User: The target is the outer-membrane lipoprotein carrier protein from Colwelliaceae: MQTNFINQSFFRKFALTSILLPVLSLSHSMAYAVETPVNTDNATATLLSPSNEAKEHLMTKLGKLAFFSADFSQKILDSQGELLQQGSGTLAISKPNLVNWKNITPDETLIISDGNTLWFYDPFIEQASAYSLAKSIHNTPILLLTSDEPQLWQQYNVIQQNDVAASGLRFVVMPKDESSQIKKLTLTFSETDNNAVQLSEFSFQDATGQISQISLSKFNSKTEPAATLFSFSLPEGVRLEDKR

The starting minibinder is: MSALEQLVADFKELVDEEEAGTADQEEIKAWKQIVSSQIAWRWLAGFRTPDVRMLAILYRKYRKLAAAR

All structures and binding effects here are computed predictions, not laboratory measurements.

Do W31Y, K32E and S37D together make the binder less effective?

Reply: No, it is predicted to be far more effective. These helix 2 positions start without stable target contacts. Now Y31 lies against target R12 and hydrogen-bonds to its backbone, E32 forms a salt bridge with target R239, and D37 pairs with target K243. Matching those positive charges plausibly helps, but the binder also shifts, and no edit can take sole credit. This variant becomes the parent sequence.

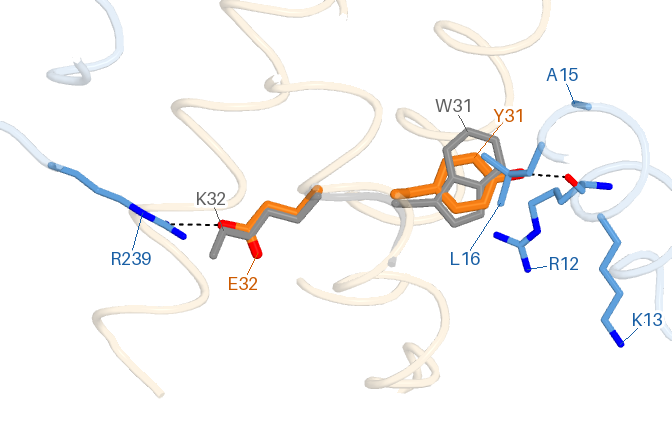
W31Y and K32E near target R12 and R239, with old side chains gray, new ones orange and target residues blue. The close-ups each come from a single predicted structure, whose polar contacts are dashed; the text goes by what most predictions agree on, which may be fewer bonds.

User: After A40Y, how well does it bind?

Reply: Probably far less well. In helix 2, A40 nestles against target F120 and Y131. Tyrosine keeps Y131 and hydrogen-bonds to target S136, but leaves F120, while binder E32 loses its salt bridge. The ring may be too bulky here.

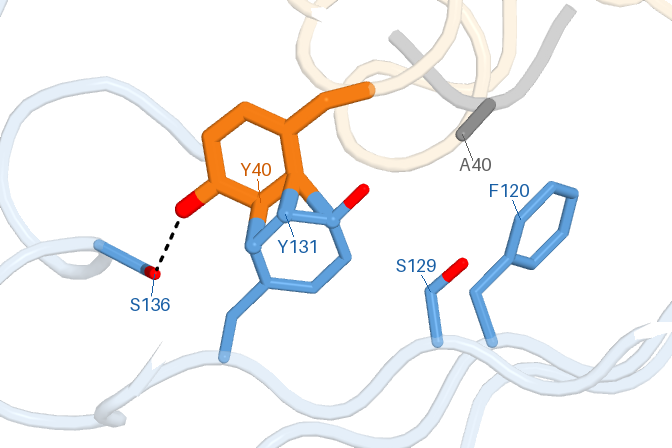
A40Y with target F120, Y131 and S136.

User: Would D37Y strengthen the grip?

Reply: No, the predicted grip weakens greatly. The edit removes the charge that pairs with target K243, which may explain the loss. The variant cannot be placed reliably on the target, so its new contacts are unknown.

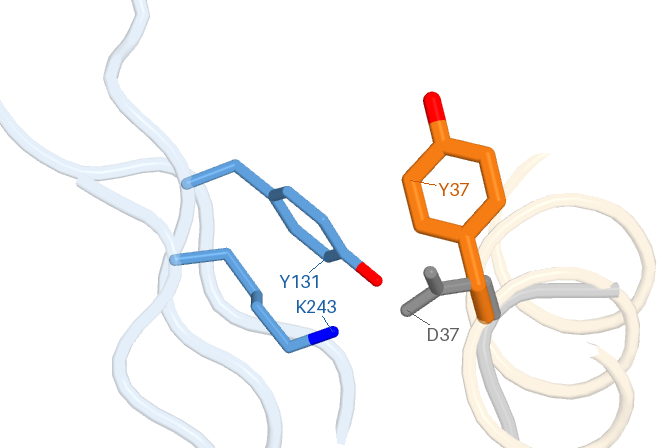
D37Y overlaid on the parent pose, beside target Y131 and K243.

User: Do A40M, L44T and R60V cost us any binding?

Reply: Yes, some predicted binding is lost. In helix 2, L44 fills a hydrophobic patch of target I111, L118, F120 and Y131, whereas the smaller, polar threonine meets L118 and T140. Binder M40 trades target F120 for S136, and V60 in helix 3 gives up the arginine's contact with target F124. Poorer hydrophobic packing is a plausible cause, but the pose moves and the edits cannot be separated.

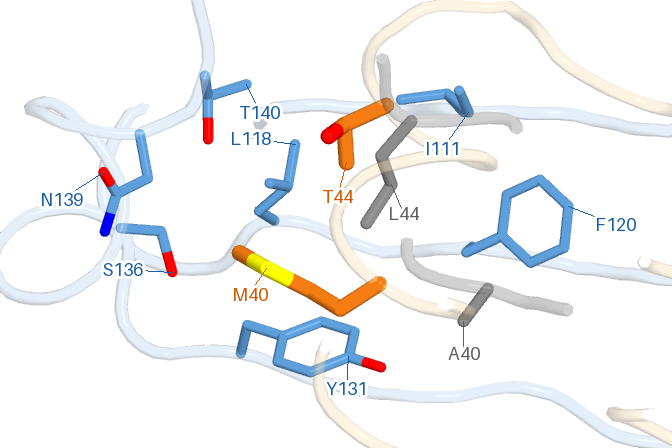
L44T and A40M among target I111, L118, F120 and Y131.

User: Would you expect R53V to loosen the hold?

Reply: Yes, the modelled hold loosens. R53 in helix 3 forms a salt bridge with target D107, while the short, neutral valine only grazes target Q85. That charge pair seems worth keeping.

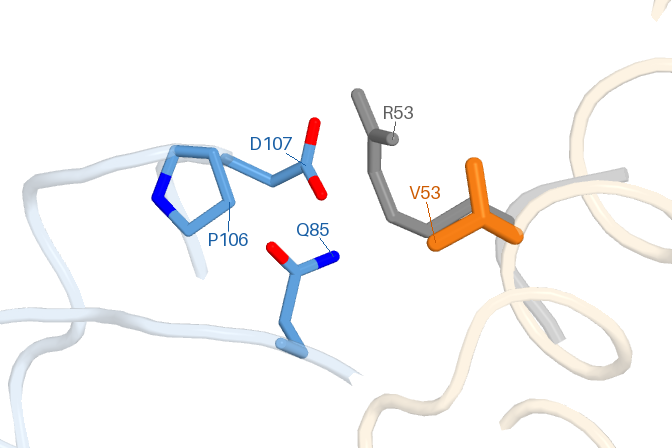
R53V near target Q85, P106 and D107.

User: Does R48N render the binder less effective?

Reply: No, it is predicted to be about equally effective. This binder loop residue exchanges a salt bridge with target D107 for a backbone hydrogen bond with target Q85. The binder resettles and its R53 gains a bridge to target D122, perhaps compensating. The parent sequence keeps R48.

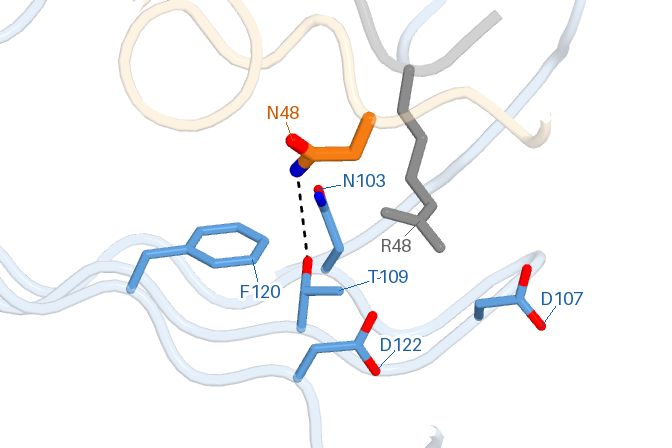
R48N near target D107, T109 and D122.

User: How well does it bind after E13D?

Reply: Probably about as well as before. Either acid at this helix 1 position only brushes target R12, so shortening the side chain appears to sacrifice little. The edit is not kept.

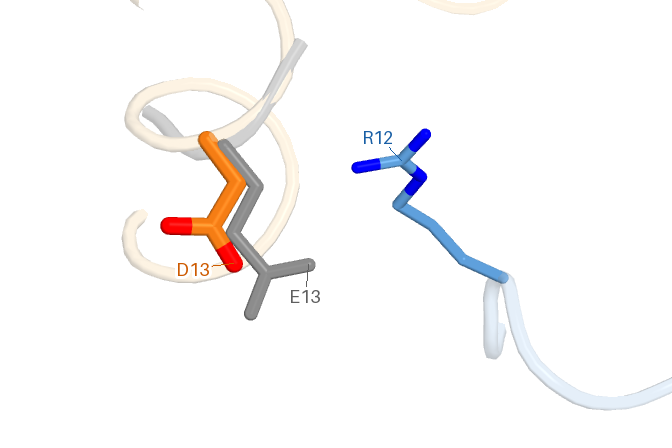
E13D beside target R12.

User: Would I39A give a stronger grip?

Reply: No, the computed grip is much weaker. I39 in helix 2 rests against target I125, and with alanine no dependable bound arrangement emerges. A methyl group is probably too small to maintain that hydrophobic contact.

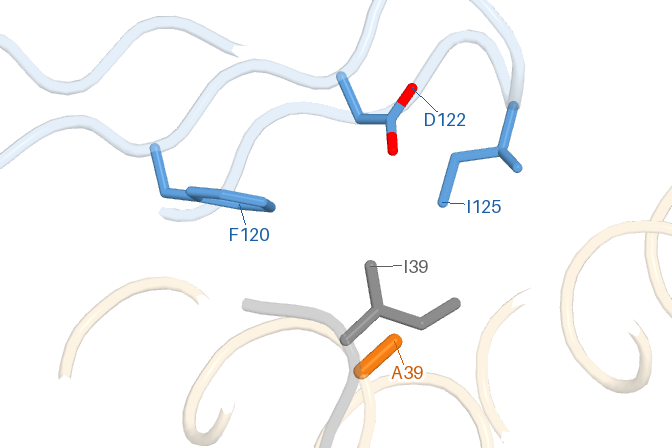
I39A with target F120, D122 and I125.

User: Does D10T cost anything in binding?

Reply: No, predicted binding holds. D10 in helix 1 touches target R12, while threonine meets target K13 and hydrogen-bonds to its backbone. Binder Y31 meanwhile loses its contacts with R12, so gains and losses may cancel. The parent sequence stays.

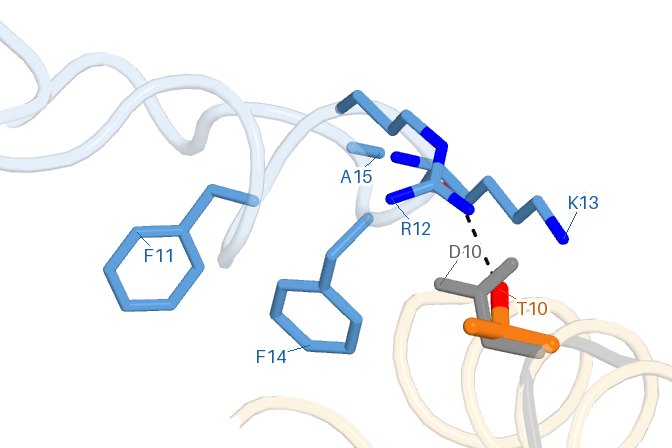
D10T beside target R12 and K13.

User: Would you expect S36H to loosen the hold?

Reply: Yes, the predicted hold loosens sharply. S36 in helix 2 hydrogen-bonds to target Q127. Histidine keeps that bond and also reaches target S129 and E241, but the binder moves, parting its I39 from target I125 and its Q33 from target K243. The larger side chain seems to make contacts at its neighbors' expense.

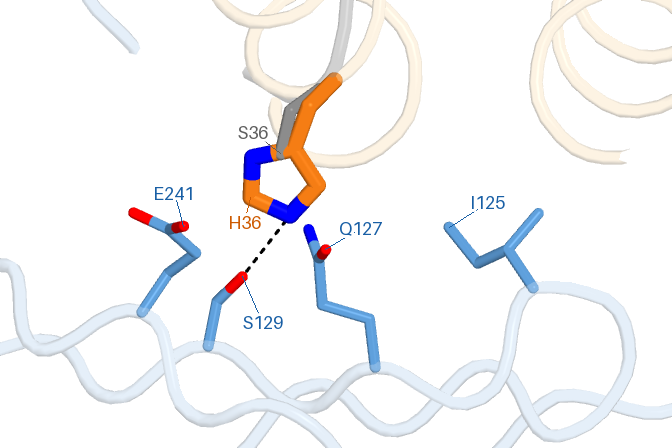
S36H among target I125, Q127, S129 and E241.

User: Does W41E make the binder less effective?

Reply: No, it is predicted to be more effective. W41 in helix 2 leans on target Y131, which glutamate hardly reaches. Binder Y31 and Q33 also lose hydrogen bonds, so the contacts do not explain the gain. W41E joins the parent sequence.

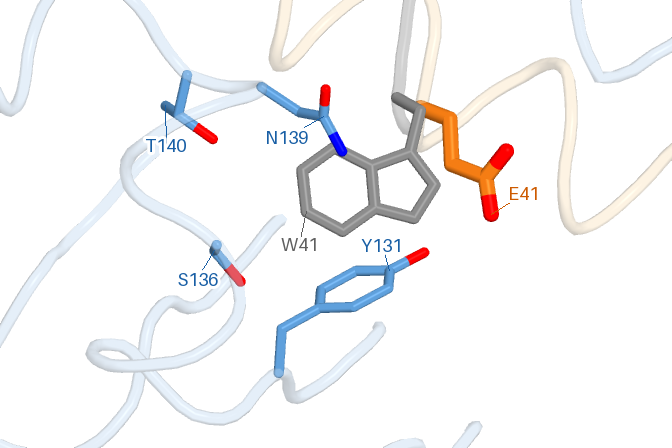
W41E near target Y131, S136 and N139.

User: After W43S, how well does it bind?

Reply: Probably better than before. W43 in helix 2 contacts target N103, T109, I111 and F120, with a hydrogen bond to T109. Serine retains only F120, while binder R48 gains a backbone hydrogen bond with target Q85. Removing bulk may let the nearby binder loop settle, though the contacts alone leave the reason uncertain. W43S is carried forward.

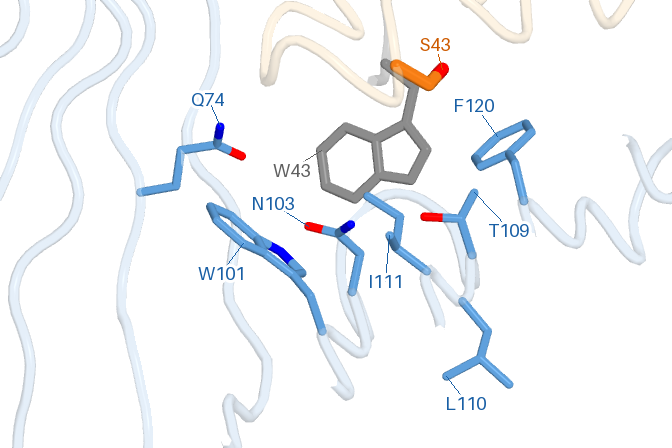
W43S with target N103, T109, I111 and F120.

User: Would D10Y strengthen the grip?

Reply: No, predicted binding stays roughly where it is. Tyrosine lies against target R12, as aspartate does. Binder R42 gains polar contacts with target D206 and Q210 without evident benefit, and the edit is not kept.

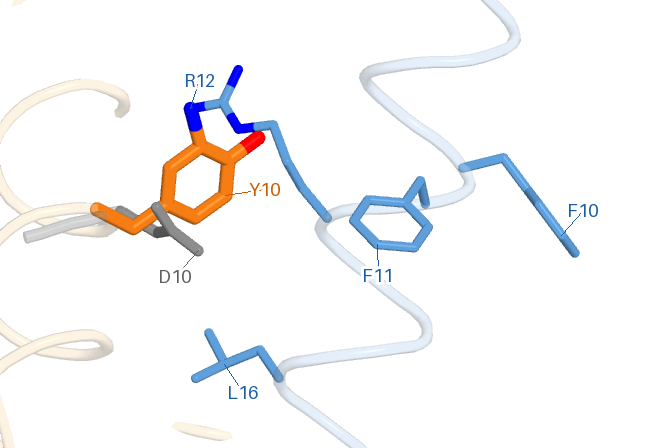
D10Y near target F10, R12 and L16.

User: Does D10E cost us any binding?

Reply: No cost is predicted. The longer acid still touches target R12, and binder Y31 regains its hydrogen bond to that residue's backbone. Binder position 10 appears tolerant of varied chemistry, and the parent sequence keeps aspartate.

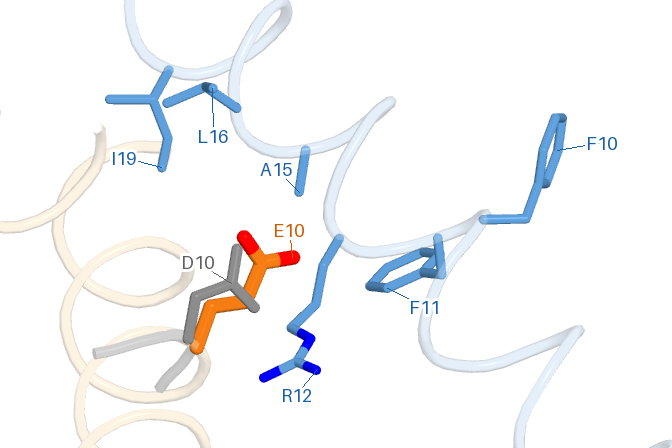
D10E near target R12, A15 and L16.

User: Would you expect E27L to loosen the hold?

Reply: No, the modelled hold is essentially unchanged. E27 in helix 2 forms a salt bridge with target R12, whereas leucine makes no lasting contact. Either that bridge matters little, or new links from binder R42 to target D206 and Q210 offset its loss. The edit is not adopted.

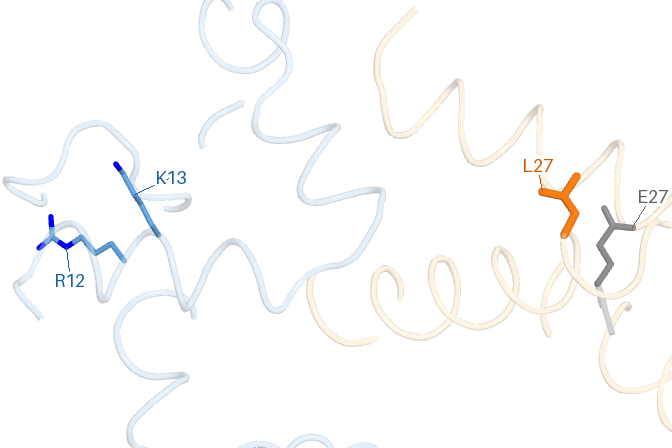
E27L beside target R12 and K13.

User: Which variant ranks best overall?

Reply: The one carrying W31Y, K32E, S37D, W41E and W43S. It has a confidently modelled interface and is predicted to bind far better than the start: MSALEQLVADFKELVDEEEAGTADQEEIKAYEQIVSDQIAERSLAGFRTPDVRMLAILYRKYRKLAAAR

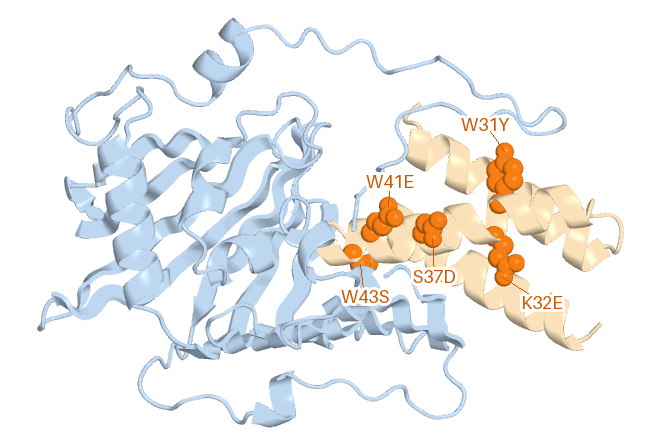
The final complex, with the target pale blue, the binder pale orange and the edited side chains as orange spheres.

User: What does this target want from a binder?

Reply: The predictions favor a hydrophobic center bordered by matched charges. Binder I39 meets target I125, while binder A40 and L44 cover the patch around target F120. Binder F47 lies against target F204 and I211, though no variant tests it.

Around that center, they favor an acid at binder position 37 for target K243, and arginine at binder position 53 for target D107. Binder Y31 and E32 suit target R12 and R239, but their benefit is seen only jointly with D37. Glutamate at binder position 41 and serine at 43 are preferred to tryptophan, while positions 10, 13, 27 and 48 tolerate the edits tried.

The predictions argue against bulky side chains at binder positions 36 and 40, trimming I39 to alanine, and replacing D37 or R53 with uncharged, hydrophobic residues.